# Side-chain swaps in an antibody Fv against a Clostridium Ylxp-like protein

The starting design was an antibody Fv whose light chain lay across a helical face and neighbouring strand of the target, a Clostridium Ylxp-like protein. All structures and outcomes here came from prediction, not laboratory measurement.

Target: MIIGTAEIVIRISWANSLKEKRMVSRSILAKIKNKFNISVAEIENMDEHKKLTIGLCCVSNSTNKSNEIINEVINFIYDNTEGEVIDVFTEIL

Starting design: VH: DVKLQESGGGLVQPGGSLKLSCAASGFTFSDYGMSWVRQTPEKRLEWVAYINRAGDTTYYPDTVKGRFTISRDNAKNTLYLQMNSLKEDTAMYYCARYSSPKYRSGLMEVWGAGTTVTVSS VL: DIQMTQSPSSLSASLGGKVTITCKASQDIFNYLAWYQHKPGKGPRLLIHYTRILRPGIPSRFSGSGSGRDYSFSISNLEPEDIATYYCLQYQDLPTFGGGTKLEIK

Folding the sequences together gives this model.
């Protein structure tokens, strides 16, 4: 069993409250959940309104397949987020 | 200030040995993975060793495997590279710290200025 | 090992101009690609990781793109401080560098 993981950090420079951040978070998480069969949630920096940290994981039978899925989700986030992706960390378990 | 400082380079004959040191300051050394990278006279960059933060996992490319040993002393904030059976190993040697204490990514972000090793008869 | 073929080996360009450097991987590297700037007497400086993410403090005139095996790096509005050698690095597996591109300003 191969587990792909990623952590994506998004800066929302215009957000001035946690409410504004949560609107961005809910929007992108819903879009990811609608398109991909993966587990995804906000995982860190819960108290920082200008920084959104998304965690995801997927299960597959190969390292290449896990990297393919992770790369597709990250590219989708780039194309569909209301913020700026500023960091990406990945790991295959 | 985050800083890495290499030392121990010099002139050595083929078949000889040399031990490099890298002194770390300005961060919690024991939280980070470390690597050695060399720049050859042809200006190619080559990764030559990795060690995880605990010091219990190491990786090497085939070109140096069995000849080079990376190690660390977390109490002394120092990274080492033991180089044996030297041959085509003339290069500037850099130590590098990985970018995140949380992840084992391959991103080498903090670098020293390097120390020169010359293998010549 | 994953081989990285970097082109060109050297470039000459005018201040204010734009240059593009390419790297081709021997296999898919799933955007696990970084770009480094290297100047004599200093260690390499990480500019871009994961193909196109700028590190903090790196000017937006630096950019990266690509996918699969084919990756590009560009510098627009060239400044004198951009004189350096540039390297790609894949980190999908054990890290390997491209051969480097020496940039000169004429």
């Amino acid at each position: 069993m191969i587990i792909g993981t990623a952590e994506i950090v998004i800066r929302i420079s215009w957000a001035n409250s946690l409410k504004e951040k949560r609107m961005v978070s809910r929007s992108i998480l819903a879009k990811i959940k609608n398109k991909f069969n993966i587990s995804v949630a906000e995982i860190e920096n819960m108290d920082e309104h200008k920084k959104l940290t998304i965690g995801l994981c997927c299960v597959s039978n190969s390292t290449n397949k896990s990297n393919e899925i992770i790369n597709e989700v990250i590219n989708f986030i780039y194309d569909n987020t209301e913020g700026e992706v500023i960091d990406v960390f990945t790991e295959i378990l | 200030d985050v800083k890495l400082q290499e030392s121990g380079g010099g002139l050595v004959q083929p078949g000889g040995s040399l031990k490099l040191s890298c002194a770390a300051s300005g961060f919690t050394f024991s939280d980070y993975g470390m690597s050695w990278v060399r720049q050859t006279p042809e200006k190619r960059l080559e990764w030559v060793a990795y060690i995880n933060r605990a010091g219990d996992t190491t990786y090497y490319p085939d070109t140096v495997k069995g000849r080079f040993t990376i190690s660390r002393d977390n109490a002394k904030n120092t990274l080492y590279l033991q180089m044996n059976s030297l041959k085509e190993d003339t290069a500037m040697y850099y130590c590098a710290r990985y970018s995140s204490p949380k992840y084992r990514s391959g991103l080498m972000e903090v670098w020293g200025a390097g120390t020169t090793v010359t293998v010549s008869s | 090992d994953i081989q990285m073929t970097q082109s060109p080996s050297s470039l000459s360009a005018s201040l204010g101009g734009k240059v593009t450097i390419t790297c081709k991987a021997s296999q898919d590297i799933f955007n696990y690609l970084a770009w480094y700037q290297h100047k004599p007497g200093k260690g390499p400086r990480l500019l871009i990781h994961y193909t196109r993410i700028l590190r903090p403090g790196i000017p937006s005139r630096f950019s990266g793109s690509g996918s699969g095996r084919d990756y590009s790096f560009s510098i627009s509005n060239l400044e004198p401080e951009d004189i350096a050698t540039y390297y790609c690095l894949q980190y999908q597996d054990l890290p390997t560098f491209g051969g480097g591109t020496k940039l000169e300003i004429k």

Numbering runs sequentially along each chain. H: and L: mark the binder's heavy and light chains, and target residues carry no prefix.

CDR-L1 met helical Asn64, Asn67, Glu68 and Asn71. CDR-L2 reached from Asn71, Ile74 and Tyr78 to the strand at Ile86 through Val88. CDR-H3 lay against Phe89 and formed salt bridges with Glu7, Glu44 and Glu91.

## Step 1: L:arginine 52 to proline, L:arginine 55 to serine

This variant was predicted to bind far worse. L:Arg52 had rested on Tyr78, and L:Arg55 had paired with Asp87. No reliable pose emerged, but lost charge or proline's constraint on the CDR-L2 backbone could have contributed.

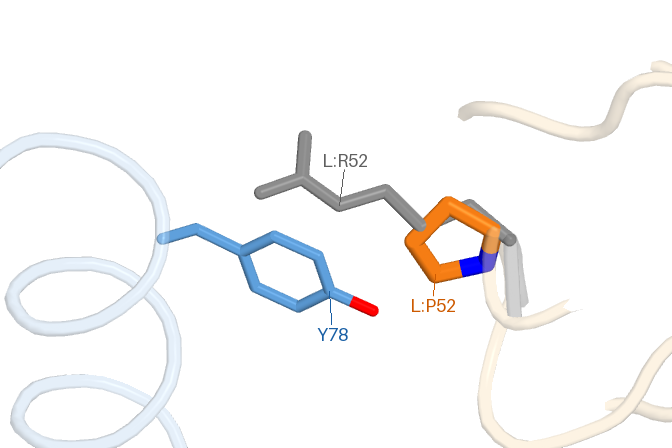
L:arginine 52 to proline near Tyr78, overlaid on the earlier pose, with the old side chain gray, the new orange and target residues blue. In every panel, a dashed line is a polar contact in that particular model; only those that persist from model to model count as bonds in the text.

## Step 2: L:phenylalanine 30 to methionine, L:tyrosine 50 to arginine

The predicted call was worse. L:Phe30 had covered Asn64, Asn67 and Glu68, while L:Tyr50 had hydrogen-bonded to Asn71 and touched Ile74 and Val88. The variant's placement was uncertain; flexible chains may have replaced those flat rings poorly.

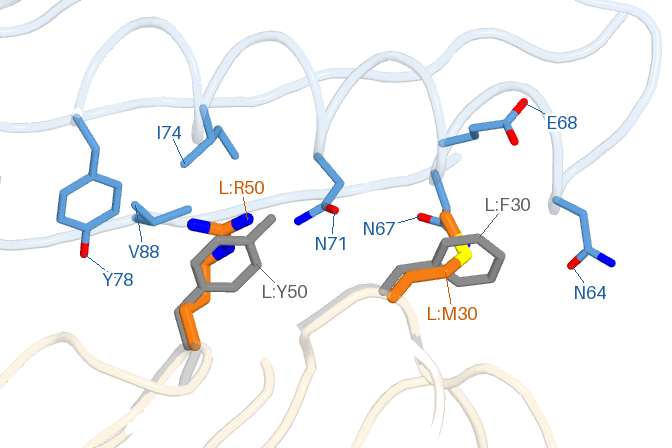
L:phenylalanine 30 to methionine and L:tyrosine 50 to arginine near Asn67, Asn71 and Val88, overlaid on the earlier pose.

## Step 3: H:serine 100 to arginine, L:tyrosine 50 to histidine, L:arginine 52 to tyrosine

These swaps left the modelled complex about as stable. L:His50 preserved tyrosine's contacts, L:Tyr52 kept Tyr78 and added a hydrogen bond to Asn75, and H:Arg100 kept Phe89 while pairing with Glu7. Lost bridges to Glu44 and Glu91 may have offset the gains.

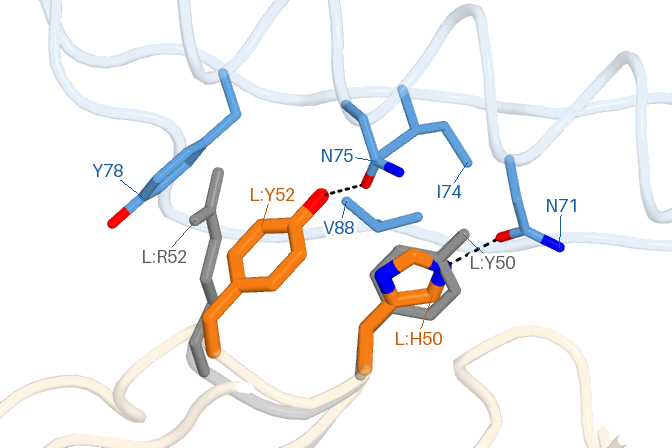
L:tyrosine 50 to histidine and L:arginine 52 to tyrosine near Asn71, Asn75 and Tyr78.

## Step 4: L:phenylalanine 30 to tyrosine, L:leucine 54 to histidine

Against the running best, predicted affinity stayed near baseline. L:Tyr30 traded Asn64 for Asn71, which its backbone also hydrogen-bonded. L:His54, like leucine, only grazed Ile86, and H:Arg104 lost Glu91. The starting design remained the running best.

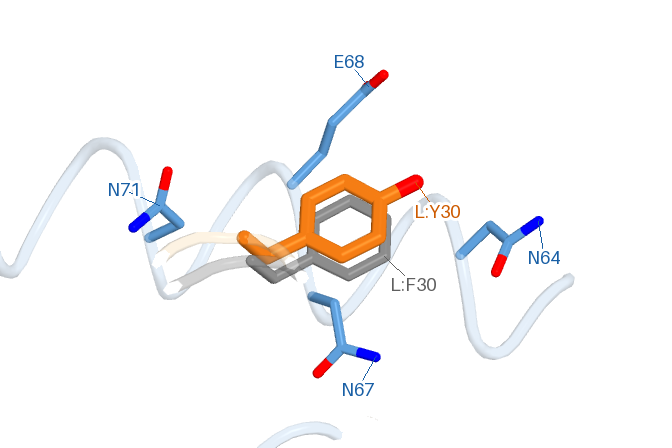
L:phenylalanine 30 to tyrosine near Asn64, Asn67, Glu68 and Asn71.

## Step 5: H:tyrosine 103 to isoleucine, L:tyrosine 32 to tryptophan, L:isoleucine 53 to valine

This variant was expected to bind far worse. The original residues had engaged Glu7 and Phe89, Asn67 and Thr90, and Ile86 through Val88, respectively. With all these patches altered and no dependable pose, the cause remained unresolved.

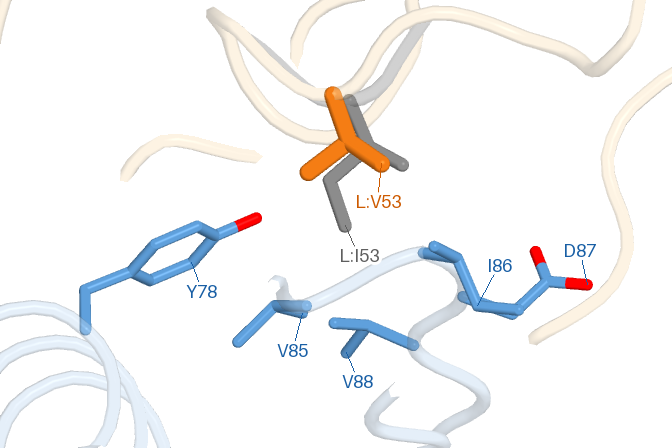
L:isoleucine 53 to valine near Ile86, Asp87 and Val88.

## Step 6: H:lysine 102 to asparagine, H:arginine 104 to histidine, L:tyrosine 50 to valine

The computed verdict was far worse, with no settled binding mode. The CDR-H3 swaps removed charges that had paired with Glu7, Glu44 and Glu91. Valine also lacked a side-chain group able to hydrogen-bond to Asn71.

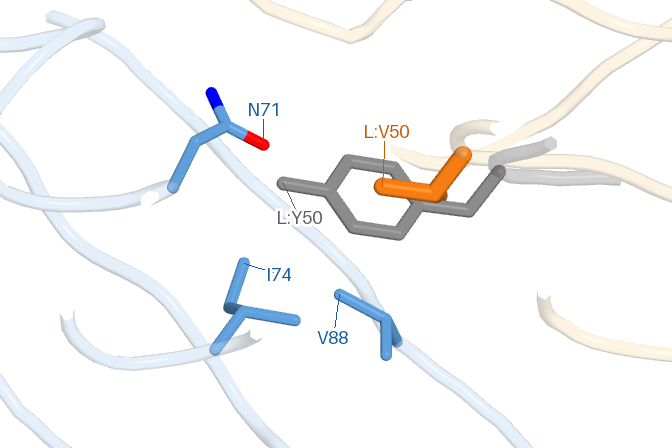
L:tyrosine 50 to valine near Asn71, Ile74 and Val88.

## Step 7: H:serine 100 to glycine, L:arginine 52 to asparagine

This pair greatly destabilized the predicted complex, leaving its geometry uncertain. Both swaps trimmed side chains that had rested on target rings, Phe89 and Tyr78 respectively. Glycine may also have loosened CDR-H3.

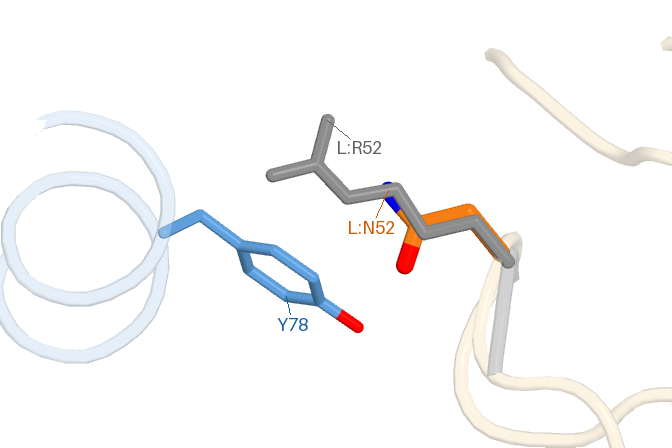
L:arginine 52 to asparagine near Tyr78, overlaid on the earlier pose.

## Step 8: H:lysine 102 to arginine, L:asparagine 31 to glutamine

Relative to the running best, these swaps raised predicted affinity and were carried forward. Asparagine had only packed against Asn71, whereas the longer L:Gln31 hydrogen-bonded to Asn71 and Asn75. The L:Phe30 backbone also bonded to Asn71.

H:Arg102 held none of lysine's bridges in this model, H:Arg104 lost Glu91, and L:His49 stopped packing against Asp87. The helical hydrogen bonds were therefore the likelier source of the gain, although neither swap was tested alone.

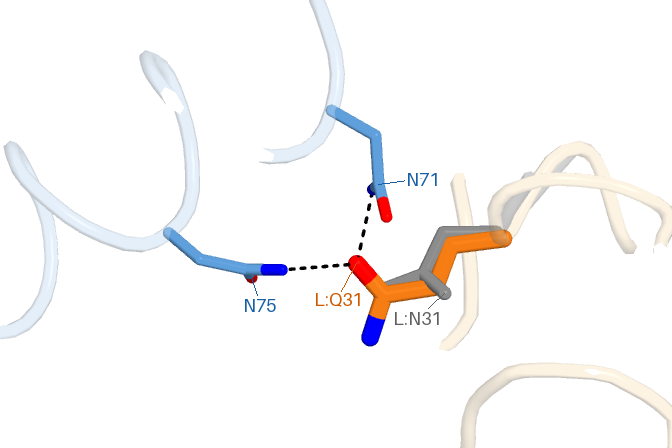
L:asparagine 31 to glutamine near Asn71 and Asn75.

## Step 9: H:tyrosine 103 to phenylalanine, H:leucine 107 to phenylalanine, H:glutamate 109 to alanine

This variant was predicted to bind better and became the running best. After step 8, H:Tyr103 had merely brushed Glu91. H:Phe103 lay across Glu7, Phe89, Thr90 and Glu91, and H:Ser100 regained Phe89. The nonpolar ring plausibly suited this strand surface. H:107 and H:109 made no persistent target contact before or after, but may have shaped the loop.

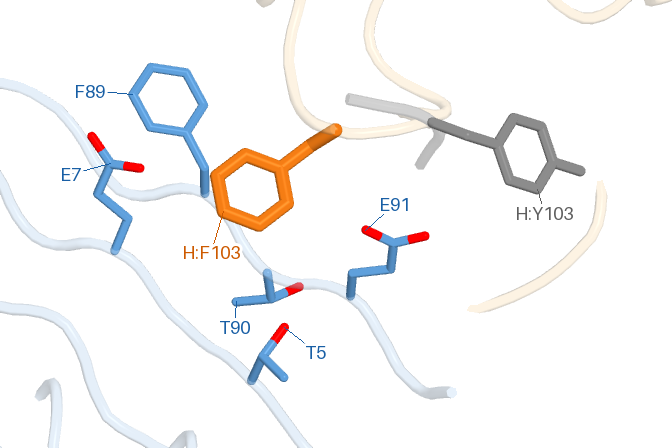
H:tyrosine 103 to phenylalanine near Glu7, Phe89 and Glu91, with the old binder overlaid on the new pose.

## Step 10: H:aspartate 56 to serine, H:arginine 102 to lysine, L:isoleucine 53 to valine

The predicted call was worse. In the running best, H:Arg102 now bridged Glu7 and Glu44, whereas lysine only skimmed Glu91. L:Val53 kept Ile86 but lost isoleucine's contacts with Tyr78, Val85 and Val88. Either loss could have mattered; H:56 stayed off the interface.

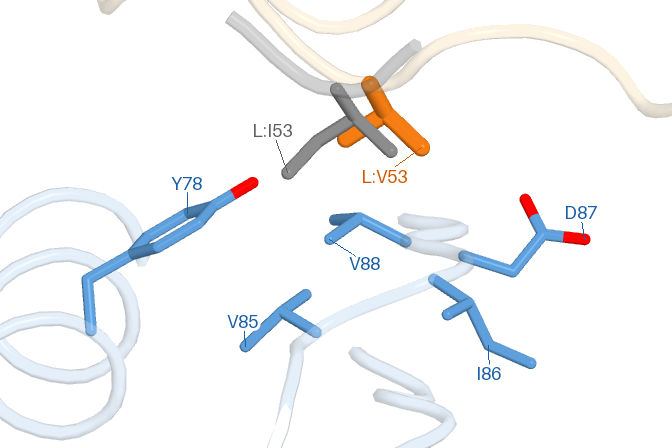
L:isoleucine 53 to valine near Tyr78, Val85, Ile86 and Val88.

## Step 11: H:phenylalanine 107 to leucine, L:phenylalanine 30 to valine

These swaps strongly destabilized the modelled complex, and no clear pose was found. Valine was probably too small to cover the helix from Asn64 to Asn71 as L:Phe30 had. An indirect effect from H:107 could not be excluded.

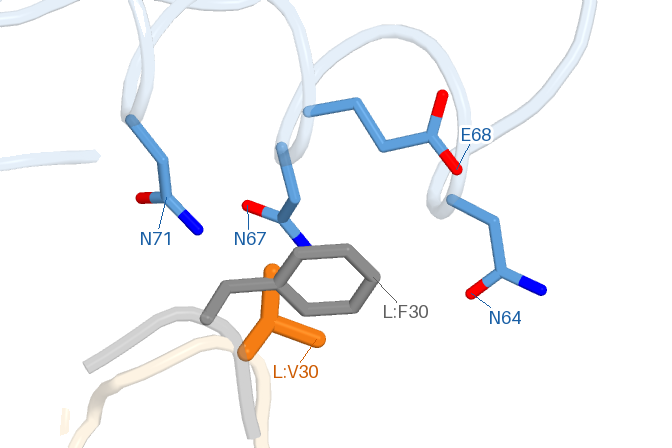
L:phenylalanine 30 to valine near Asn64, Asn67, Glu68 and Asn71.

## Step 12: L:tyrosine 32 to aspartate, L:leucine 54 to serine

Predicted affinity fell far below that of the running best, and the variant could not be placed reliably. L:Tyr32 had hydrogen-bonded to Asn67 and Thr90, while L:Leu54 had been peripheral. A short, negative side chain may have fitted poorly on this acidic face.

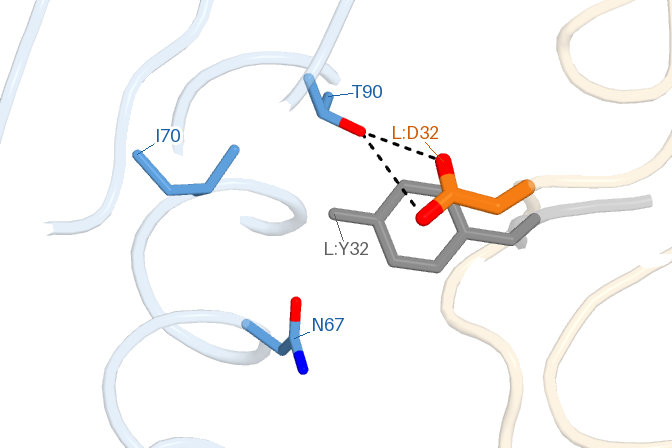
L:tyrosine 32 to aspartate near Asn67, Ile70 and Thr90.

## Step 13: H:arginine 53 to lysine, L:tyrosine 32 to glutamine

This variant was predicted to bind better and was carried forward. L:Gln32 kept the hydrogen bond to Asn67 but gave up Thr90 and the ring's packing. In CDR-H2, neither residue at H:53 held a target contact. The contacts did not explain the gain.

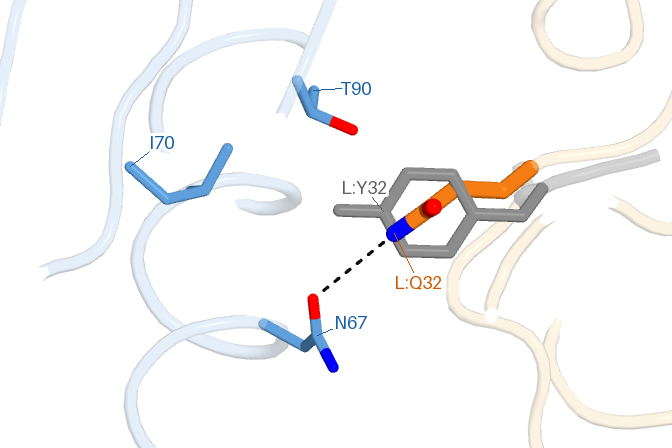
L:tyrosine 32 to glutamine near Asn67, Ile70 and Thr90.

## Step 14: H:serine 99 to glycine, L:phenylalanine 30 to tyrosine, L:glutamine 92 to tyrosine

The computed verdict was far worse. L:Tyr30 lost Asn64, which L:Tyr92 in CDR-L3 now hydrogen-bonded while packing against Asn67. H:99 stayed marginal at Phe89, and L:Arg52 and L:Arg55 gained bridges to Asp79 and Asp87. These contacts did not account for the drop.

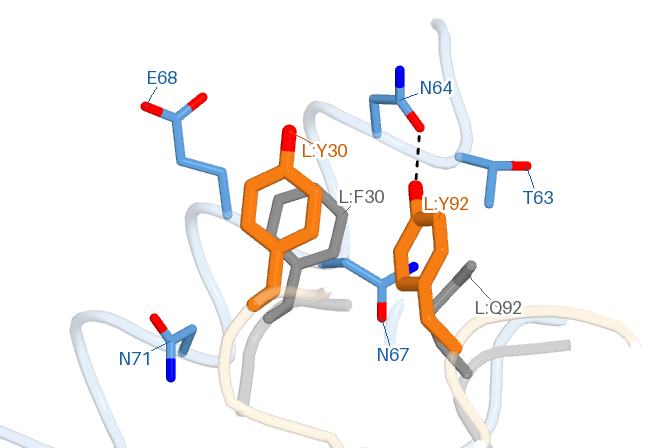
L:phenylalanine 30 to tyrosine and L:glutamine 92 to tyrosine near Asn64, Asn67 and Asn71.

## Step 15: H:arginine 104 to glutamate, L:isoleucine 53 to valine

This pair left predicted stability about unchanged and was not retained. Charge reversal removed the Glu91 bridge, and L:Val53 lost Tyr78 and Val88. L:Arg52 perhaps compensated by bridging Asp79 and forming a backbone hydrogen bond with Tyr78.

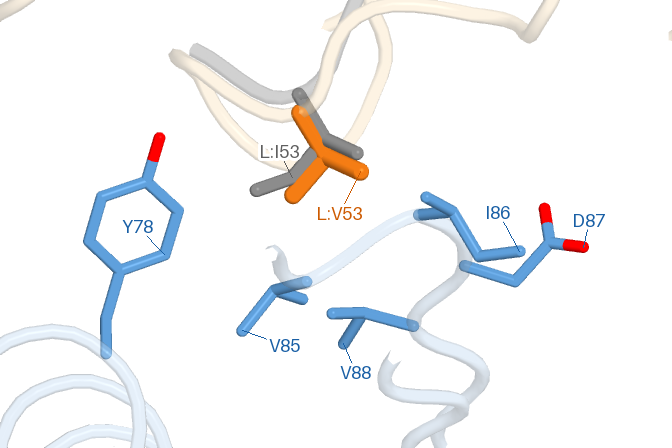
L:isoleucine 53 to valine near Tyr78, Val85, Ile86 and Val88.

## Step 16: L:tyrosine 50 to arginine, L:arginine 52 to leucine, L:leucine 54 to isoleucine

Against the running best, these swaps sharply lowered predicted affinity and gave no trustworthy pose. L:Arg50 put a charge where a ring had met nonpolar Ile74 and Val88. L:Leu52 could not reproduce arginine's hydrogen bond to Asn75, while L:54 had scarcely reached Ile86.

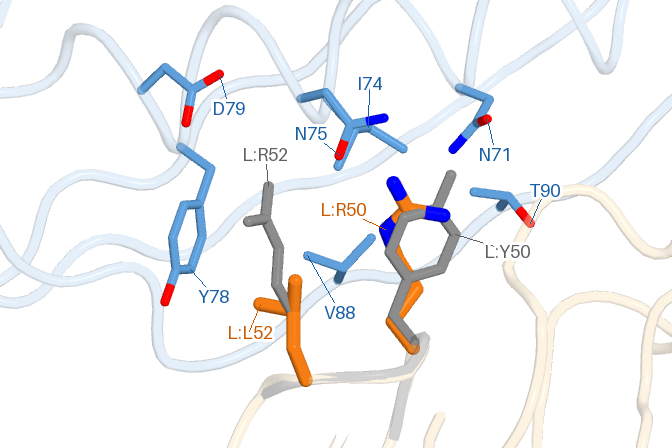
L:tyrosine 50 to arginine and L:arginine 52 to leucine near Asn71, Asn75 and Tyr78, overlaid on the earlier pose.

## Step 17: H:serine 100 to leucine, L:arginine 52 to isoleucine

This variant was expected to bind worse. The new side chains still rested on Phe89 and Tyr78, respectively, but L:Ile52 lost the Asn75 hydrogen bond. Nonpolar packing alone appeared insufficient there, although H:Leu100 may have contributed.

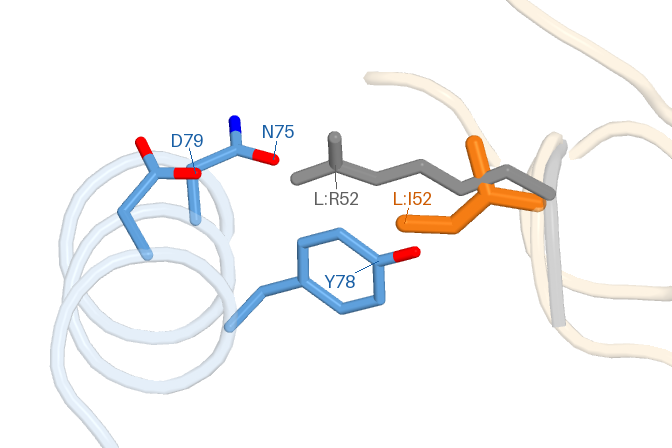
L:arginine 52 to isoleucine near Asn75, Tyr78 and Asp79.

## Step 18: H:serine 100 to phenylalanine, L:glutamine 31 to asparagine, L:arginine 52 to lysine

The predicted call was far worse. Packing against Phe89, Asn71 and Tyr78 persisted, but L:Asn31 and L:Lys52 lost their predecessors' hydrogen bonds to the helix. The L:Phe30 backbone also released Asn71. This fitted an important role for the Asn71 and Asn75 network.

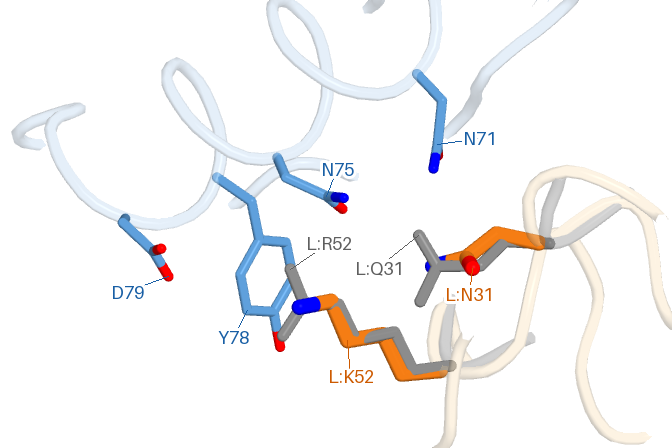
L:glutamine 31 to asparagine and L:arginine 52 to lysine near Asn71, Asn75 and Tyr78.

## The resulting design

The step 13 variant was the overall best, with a confidently modelled interface and far better predicted binding than the start. It carried H:Lys53, H:Arg102, H:Phe103, H:Phe107, H:Ala109, L:Gln31 and L:Gln32.

Final design: VH: DVKLQESGGGLVQPGGSLKLSCAASGFTFSDYGMSWVRQTPEKRLEWVAYINKAGDTTYYPDTVKGRFTISRDNAKNTLYLQMNSLKEDTAMYYCARYSSPRFRSGFMAVWGAGTTVTVSS VL: DIQMTQSPSSLSASLGGKVTITCKASQDIFQQLAWYQHKPGKGPRLLIHYTRILRPGIPSRFSGSGSGRDYSFSISNLEPEDIATYYCLQYQDLPTFGGGTKLEIK

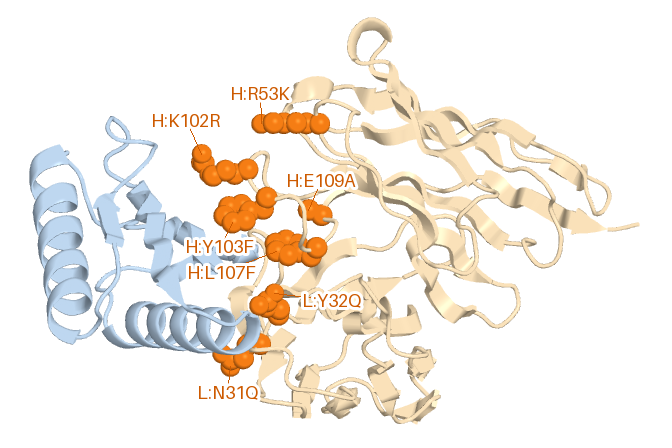
The final complex, target pale blue and binder pale orange, with side chains that differ from the start as orange spheres.

## What the predictions favored

Along the helix, the predictions favored neutral hydrogen-bonding side chains with enough reach: L:Gln31 for Asn71 and Asn75, and L:Gln32 for Asn67. They also favored L:Phe30 across the helix surface and L:Arg52 at Asn75 and Tyr78. Between helix and strand, they favored a polar ring at L:50 and isoleucine at L:53, with framework L:His49 hydrogen-bonding to the Val88 backbone.

In CDR-H3, they favored H:Phe103 and small H:Ser100 against Phe89, with H:Arg102 facing Glu7 and Glu44. The H:Arg104 bridge to Glu91 appeared less important.

Because swaps came in groups, the warnings were inferences. The predictions disfavored variants with non-aromatic residues at L:30 or L:50, tryptophan or aspartate at L:32, or residues at L:31 and L:52 that gave up the hydrogen bonds to Asn71 and Asn75.